The target is methylmalonyl-CoA epimerase from Thermaceae.

Target sequence: MRLHHVGIAVEDLEEAKARYLLLGFSPLAEGEVAAQGVRVAMLRGEGETLLELLAPLGPDTPVGRFLERRGPGLHHLAFATGQIEEDLARLKAEGAKLIDEVPRPGFGGHRVAFLHPAFGLGVLWELVEA

Starting nanobody, numbered sequentially along the chain: QVQLVETGGGLVQTGGSLRLSCKASGRTYNTVDLGWFRQAPGKERDFVAKIRVHNGKTTYADSVKGRFTISRDNASNMVYLLMNNLKPEDTAVYYCAAEVDYPSPYTDYDTEIYWGQGTQVTVSS

This is the structural model for those sequences.
Amino acid sequence: MRLHHVGIAVEDLEEAKARYLLLGFSPLAEGEVAAQGVRVAMLRGEGETLLELLAPLGPDTPVGRFLERRGPGLHHLAFATGQIEEDLARLKAEGAKLIDEVPRPGFGGHRVAFLHPAFGLGVLWELVEA
Amino acid sequence: QVQLVETGGGLVQTGGSLRLSCKASGRTYNTVDLGWFRQAPGKERDFVAKIRVHNGKTTYADSVKGRFTISRDNASNMVYLLMNNLKPEDTAVYYCAAEVDYPSPYTDYDTEIYWGQGTQVTVSS
Repeated sequence: MRLHHVGIAVEDLEEAKARYLLLGFSPLAEGEVAAQGVRVAMLRGEGETLLELLAPLGPDTPVGRFLERRGPGLHHLAFATGQIEEDLARLKAEGAKLIDEVPRPGFGGHRVAFLHPAFGLGVLWELVEA
Repeated sequence: QVQLVETGGGLVQTGGSLRLSCKASGRTYNTVDLGWFRQAPGKERDFVAKIRVHNGKTTYADSVKGRFTISRDNASNMVYLLMNNLKPEDTAVYYCAAEVDYPSPYTDYDTEIYWGQGTQVTVSS
């Protein structure tokens, strides 16, 4: 699998975008995912791996609680696959606990599935069909 | 796994003081709170105090406010409980605890609590 993006929880989306601009990253796409209570900015640098900045739409949201309990920082890693169902089945057979048993639409309409972070040694893993 | 080792328990007279120490080790990356619980004979394990790792915010049970102080050494993953003005009702096994959160994209966090072996505190009349 290819590393598709790194998800980063931030308190202020515009401030975070400005900081990553200093490293040569620029906005590729931005939007709200109301079902998750977040505003997302996808940033592109020189490589294929993107940065996904996640800002909460309110304190009583999953990312808002992340920020309250852990502070800003790395939220998840996303891995690109052309075979999302097969890869989920394989990882489940290796002992992964799936948060999403069935892939669902993610940001930009791509099918995604999250794995429980215990299998990622404390890191939340996302598969992205790309 | 988070591993927790308590020290500092013992016998003390009413009105005395003790300082408990706890070393947290292992996979501490996801630890959000470090704290103390206690269990008296025949009773359930009760919350005493906790400290939020990322910002140092402290929380105390009402029964210990003003008498007990929790603190943390950021560099060493050591957590301390300073117990002043001890009373016979403070007699218990004291357990160091680590609350570990697992991030979730859709709902609240799954949490786990890791426990030490416990250290006995006995407050005599």

All structures and binding changes described here are computed predictions, not experimental observations.

## Trial 1: H54Y

Binder His54, in CDR2, lies against target Arg69, Arg70 and Gly71 and hydrogen-bonds to the Glu68 backbone. Predicted binding by the H54Y variant surpasses that of the starting design. Tyrosine loses the hydrogen bond but keeps the packing, so its larger ring may cover this helix end better. The mutation is kept.

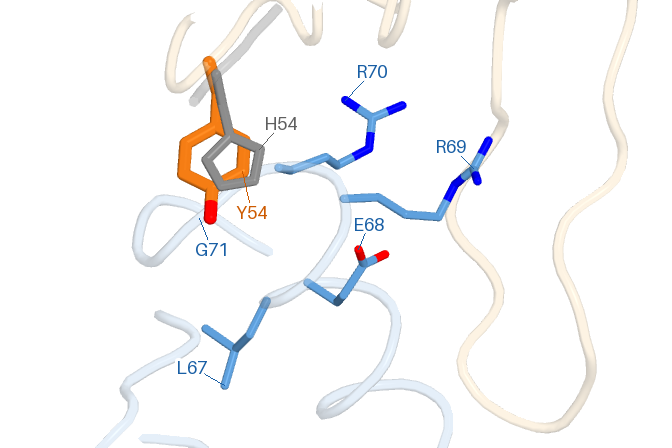
H54Y beside target residues Leu67 to Gly71, with the old side chain gray, the new one orange and the target blue. Only one of the repeated predictions is pictured each time, with dashes for its possible hydrogen bonds; the text counts only contacts that most of the models share.

## Trial 2: P103F+S104L+Y109D

In CDR3, Pro103 contacts target Phe66 and Arg70, Ser104 grazes target Pro62, and Tyr109 rests on target Arg65 and Phe66. With these mutations, modelled binding rises.

Phe103 spans target Arg65, Phe66, Arg69 and Arg70, Leu104 reaches target Ile99, His116 and Pro117, and Asp109 makes little contact. Binder Asp33 and Asp101 gain salt bridges to target Arg69 and Arg65, respectively. An aromatic ring plausibly suits this arginine-rich helix, but no mutation can be credited alone. All three carry forward.

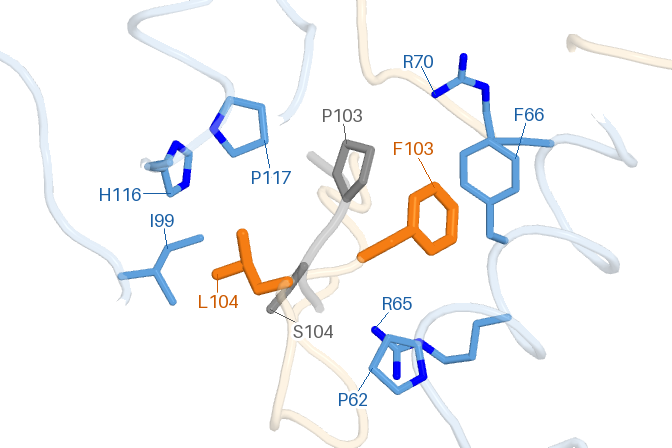
P103F and S104L with target Arg65, Phe66, Arg70, Ile99, His116 and Pro117.

## Trial 3: Y54H+L104S+D108P

Binder Tyr54 covers the helix end, Leu104 meets target Ile99, His116 and Pro117, and the Asp108 backbone hydrogen-bonds to target Arg65. After these mutations, the binder is expected to lose affinity relative to the best design so far. His54 regains its hydrogen bond, Ser104 loses most contact, and Pro108 rests on target Arg65. Undoing the first trial's gain likely contributes, and the set is dropped.

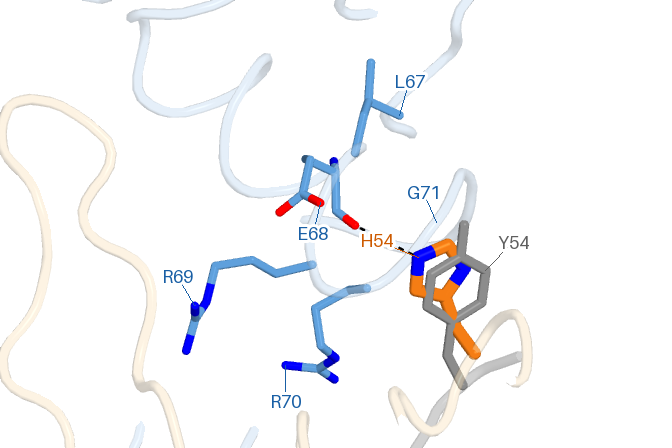
Y54H beside target Glu68, Arg69, Arg70 and Gly71.

## Trial 4: Y106S

Binder Tyr106 nestles among target Ala35, Gln36, Ile99, Asp100, Arg104 and Phe114, hydrogen-bonding to Asp100. Carrying Y106S, the nanobody is predicted to bind more weakly than the best design so far. Serine only brushes target Pro62 and Arg65 and seems too small to fill the site, so tyrosine stays.

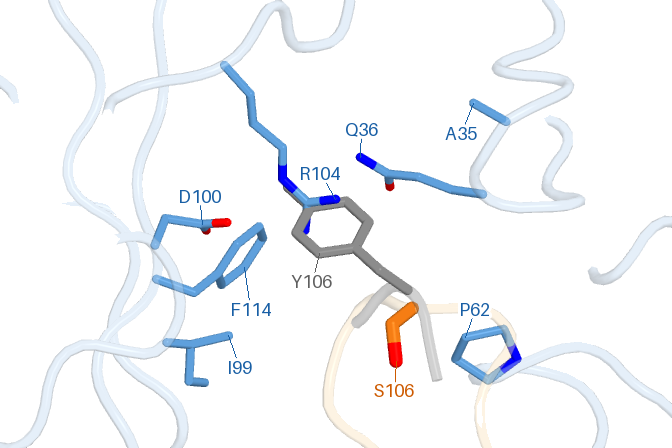
Y106S among target Gln36, Ile99, Asp100, Arg104 and Phe114.

## Trial 5: L104S+T107Y

Binder Leu104 touches target Ile99, His116 and Pro117, while the backbone of Thr107 hydrogen-bonds to target Arg65. Computed binding by this variant exceeds that of the best design so far.

Ser104 makes little contact, but Tyr107 settles against target Gly37, Thr61 and Pro62. Binder Asp109 gains a salt bridge to target Arg65, and binder Tyr106 and Asp110 gain hydrogen bonds to target Arg104 and His116. These additions probably outweigh the lost leucine contacts. Both mutations are kept.

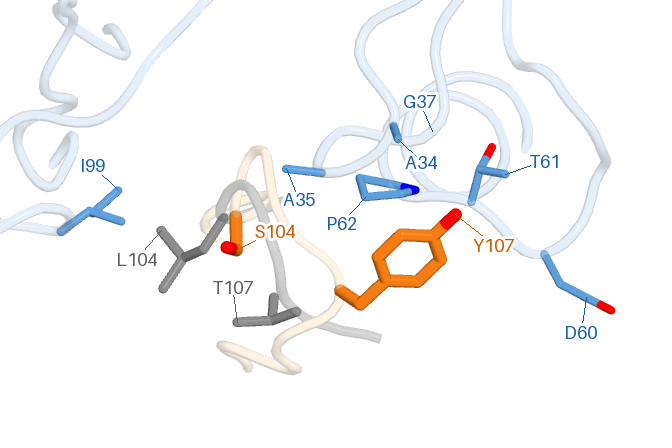
L104S+T107Y with target Gly37, Thr61, Pro62 and Ile99.

## Trial 6: P105M

Binder Pro105 sits on the target's strand residues Phe114 and Leu124. Given P105M, predicted binding drops sharply. Methionine reaches target Gln36, Leu54, Val63, His75 and Phe114, but binder Tyr106 and Tyr107 each lose some packing. Proline's rigid ring may hold the loop in a shape that serves these neighbours, and it is retained.

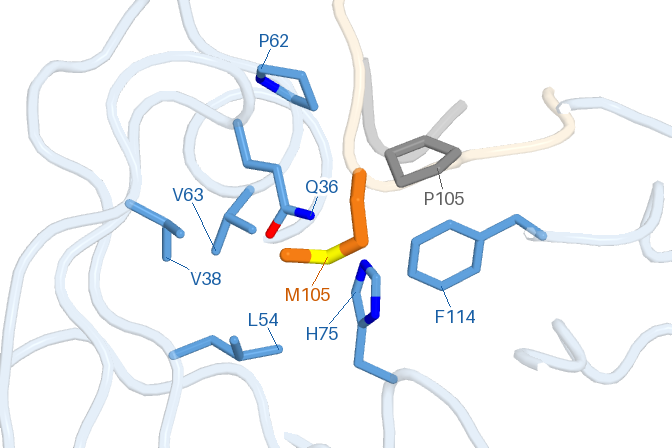
P105M among target Gln36, Leu54, Val63, His75 and Phe114.

## Trial 7: Y102W

Binder Tyr102 leans on target His116 and Pro117. After Y102W, computed affinity is about level with the best design so far. Tryptophan keeps both contacts and adds target Ala118, while binder Asn30 loses its hydrogen bond to target Gly122. Either ring appears to suit this patch, and tyrosine remains.

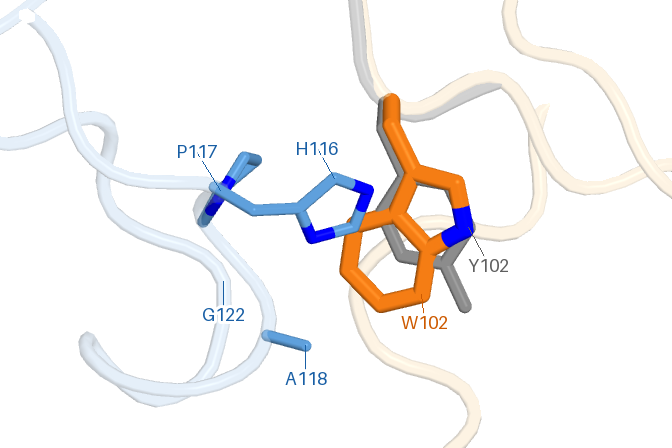
Y102W beside target His116, Pro117 and Ala118.

## Trial 8: Y54Q+S104N+Y106S

Binder Tyr54 covers the helix end, Ser104 grazes target Pro62, and Tyr106 fills the site around target Asp100. With these mutations, the nanobody is predicted to be a far weaker binder than the best design so far. Gln54 touches only target Arg70, Asn104 meets target Ile99, and Ser106 vacates its site. Removing both rings probably strips away too much packing, and nothing is kept.

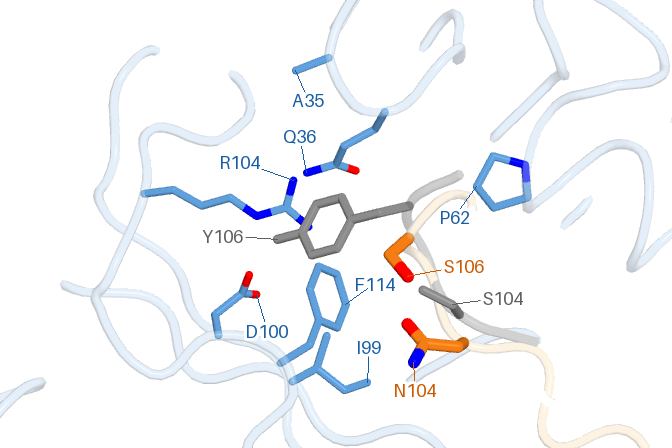
S104N and Y106S near target Pro62, Ile99, Asp100 and Phe114.

## Trial 9: F103Y+S104R+P105S

Binder Phe103 lies along the arginine-rich helix, Ser104 skims target Pro62, and Pro105 covers target Phe114 and Leu124. Modelled binding by this variant falls far behind that of the best design so far. The nanobody shifts: Tyr103 and the new Arg104 both contact target His75, Ser105 makes little contact, and binder Asp33 and Asp101 each lose a salt bridge. The loop apparently no longer fits its original position, and the variant is discarded.

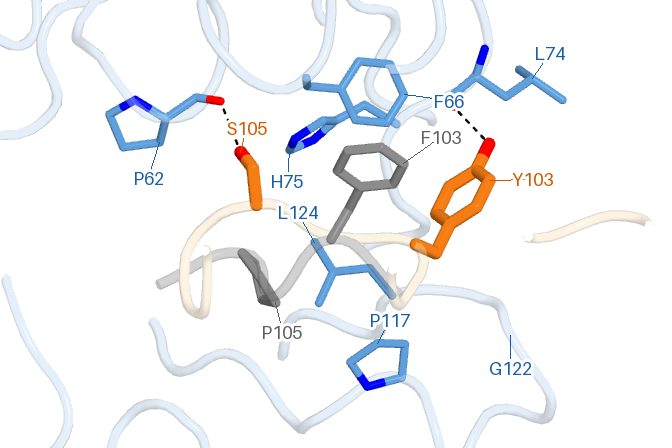
F103Y and P105S near target Phe66, His75, Pro117 and Leu124, with the old binder laid onto the new pose.

## Trial 10: R52T

Binder Arg52, in CDR2, forms a salt bridge and a hydrogen bond with target Glu68 and lies against the like-charged target Arg69. Given R52T, computed binding drops. Threonine scarcely reaches Arg69 and loses Glu68 entirely. The attraction to Glu68 seems to outweigh any repulsion, so arginine stays.

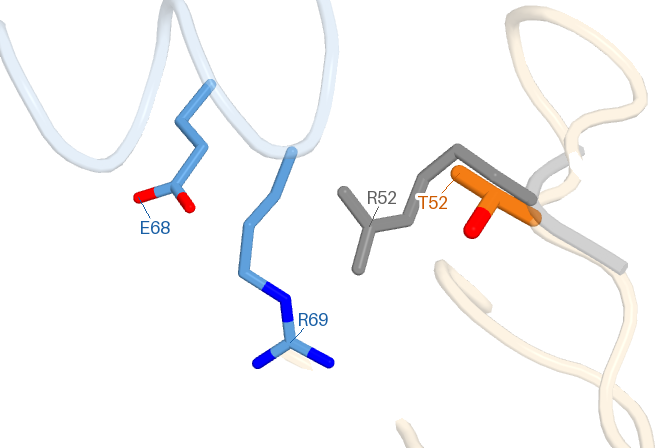
R52T facing target Glu68 and Arg69.

## Trial 11: N30R+P105S+Y107S

Binder Asn30, in CDR1, hydrogen-bonds to target Gly122, Pro105 covers target Phe114 and Leu124, and Tyr107 meets target Gly37, Thr61 and Pro62. After these mutations, a large loss of affinity is predicted against the best design so far. The pose moves, Arg30 keeps the hydrogen bond but approaches target Arg70, Ser105 touches target His75, and Ser107 has no stable partner. Lost packing and charge repulsion may both contribute, and the set is rejected.

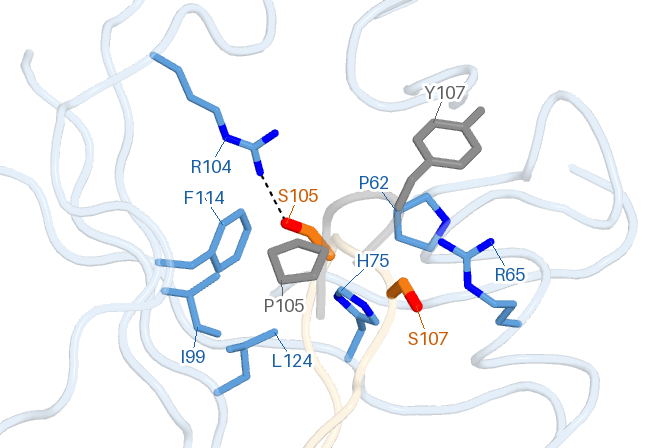
P105S and Y107S with target Pro62, His75, Phe114 and Leu124.

## Trial 12: R52L+D101Y+Y102G

Binder Arg52 pairs with target Glu68, Asp101 bridges target Arg65 and Arg69, and Tyr102 rests on target His116 and Pro117. Carrying these mutations, the nanobody is expected to bind far more weakly than the best design so far. It cannot be placed reliably on the target, so its new contacts are unknown. Removing salt bridges and a ring together is a plausible cause. None of the mutations is kept.

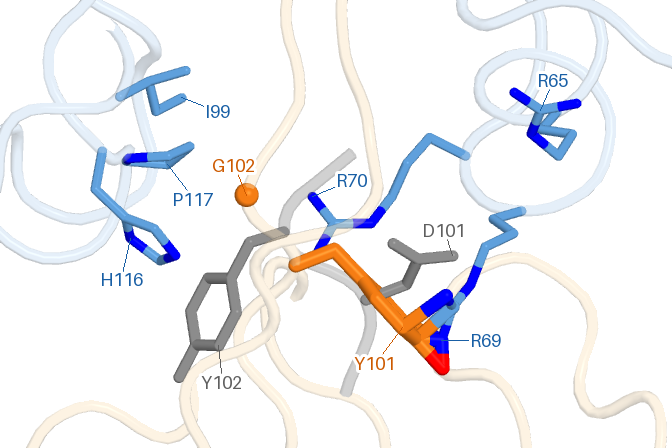
D101Y and Y102G with target Arg65, Arg69, His116 and Pro117.

## Trial 13: Y54H+Y107D+D110S

Binder Tyr54 covers the helix end, Tyr107 lies against target Gly37, Thr61 and Pro62, and Asp110 hydrogen-bonds to target His116. Predicted binding by this variant trails that of the best design so far. His54 again bonds to target Glu68, and Ser110 keeps the His116 bond. Asp107 pairs with target Arg65, but binder Asp101 loses that partner. This exchange probably cannot repay the loss of two tyrosines, and the variant is set aside.

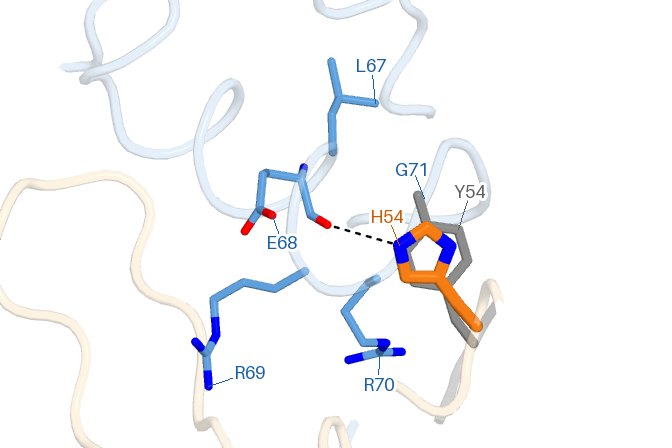
Y54H next to target residues Leu67 to Gly71.

## Trial 14: Y54H+F103P+Y107D

Binder Tyr54 and Phe103 both contact target Arg69 and Arg70, while Tyr107 covers the patch around target Pro62. With these mutations, modelled binding falls. His54 recovers its hydrogen bond, Pro103 keeps only target Phe66 and Arg70, and Asp107 touches target Pro62 and pairs with Arg65. Again the added polar contacts seem not to replace aromatic packing, and the set is dropped.

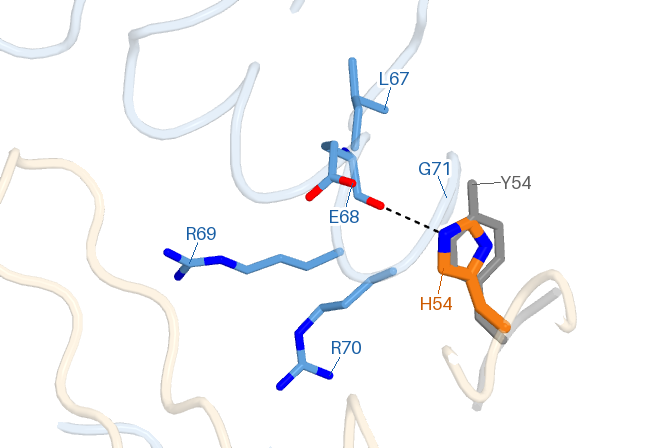
Y54H with target Glu68, Arg69, Arg70 and Gly71.

## Trial 15: Y29F+Y102T+D109N

Binder Tyr29 touches target Leu121 and Gly122, Tyr102 touches target His116 and Pro117, and Asp109 pairs with target Arg65. After these mutations, computed affinity is far below that of the best design so far. Phe29 and Thr102 keep the same partners, but Asn109 loses the salt bridge, and binder Asp33 and Asp101 each lose one too. Weaker charge pairing may explain much of the decline. Nothing carries forward.

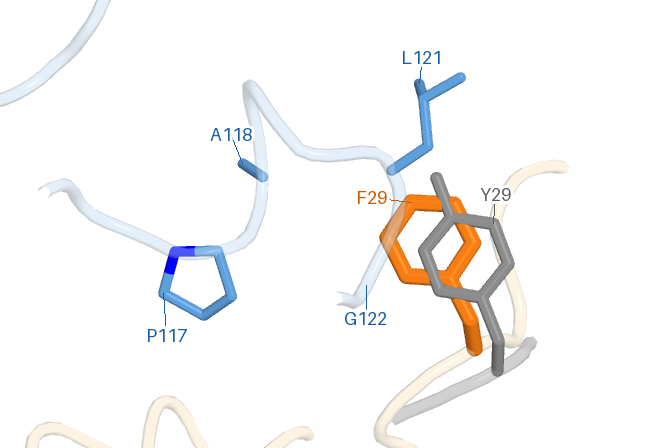
Y29F beside target Leu121 and Gly122.

## Trial 16: T111H

Binder Thr111 only brushes target Arg65 and Arg69. Carrying T111H, the nanobody is predicted to be a weaker binder than the best design so far. Histidine makes only a marginal contact with Arg65, so the contacts do not explain the loss. Threonine stays.

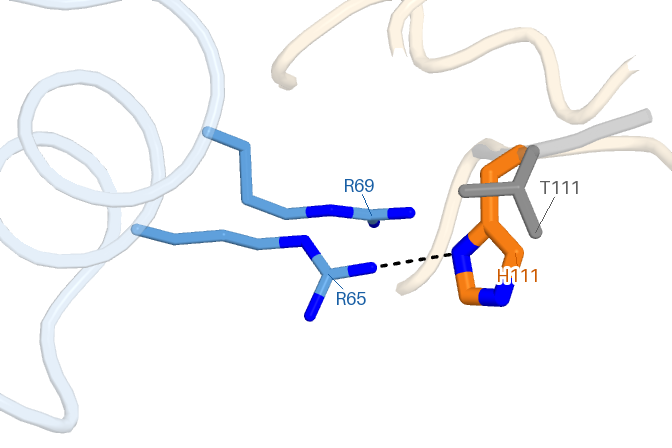
T111H near target Arg65 and Arg69.

## Trial 17: Y102R+Y107H+D109Q

Binder Tyr102 covers target His116 and Pro117, Tyr107 covers the target's Pro62 patch, and Asp109 pairs with target Arg65. Predicted binding by this variant trails the best design so far by a wide margin. Arg102 keeps only His116, His107 hardly reaches Pro62, and Gln109 touches Arg65 without a salt bridge. Less packing and a more positive loop beside the target's arginines are likely causes. The variant is discarded.

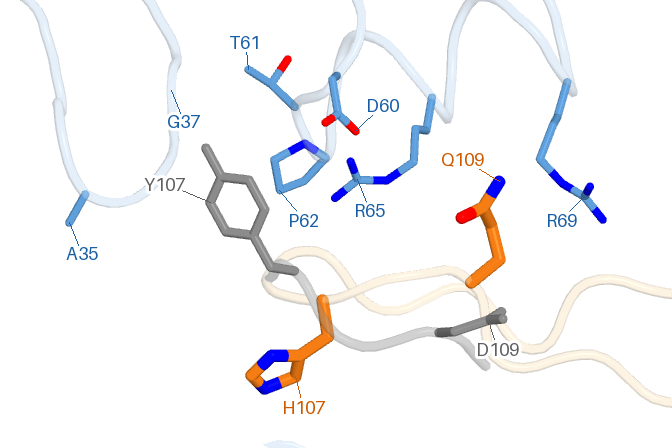
Y107H and D109Q near target Gly37, Thr61, Pro62 and Arg65.

## What the predictions favor

The best design overall comes from trial 5 and carries H54Y+P103F+T107Y+Y109D. It is predicted to bind far better than the starting nanobody, with a confidently modelled interface.

Final sequence: QVQLVETGGGLVQTGGSLRLSCKASGRTYNTVDLGWFRQAPGKERDFVAKIRVYNGKTTYADSVKGRFTISRDNASNMVYLLMNNLKPEDTAVYYCAAEVDYFSPYYDDDTEIYWGQGTQVTVSS

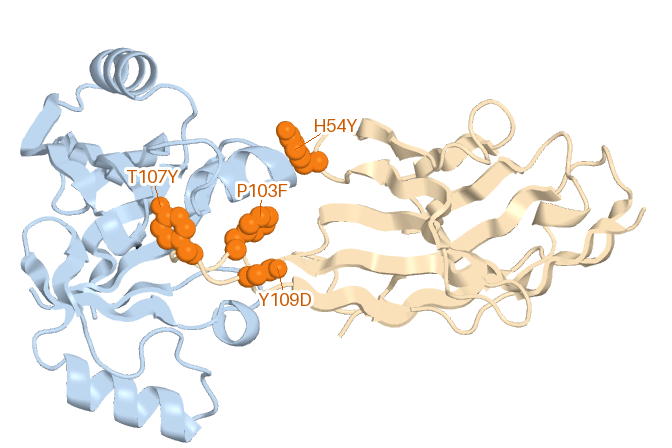
The final complex, with the target pale blue, the binder pale orange and side chains that differ from the start as orange spheres.

The predictions favor a binder that meets the target's Arg65 to Arg70 helix with aromatic rings and acidic side chains. Binder Tyr54 and Phe103 supply the rings, while Asp33, Glu99, Asp101 and Asp109 pair with target Arg65 or Arg69. Binder Arg52 is a useful positive charge because it has a partner in target Glu68.

Elsewhere in CDR3, they favor tyrosine or tryptophan at 102, proline at 105, and tyrosines at 106 and 107, while a small serine suffices at 104. Single mutations support the choices at 52, 54, 102, 105 and 106, and the rest are inferred from contacts or combined mutations. The predictions argue against replacing Pro105, trading interface rings for small or polar side chains, and removing the acids that face the target's arginines.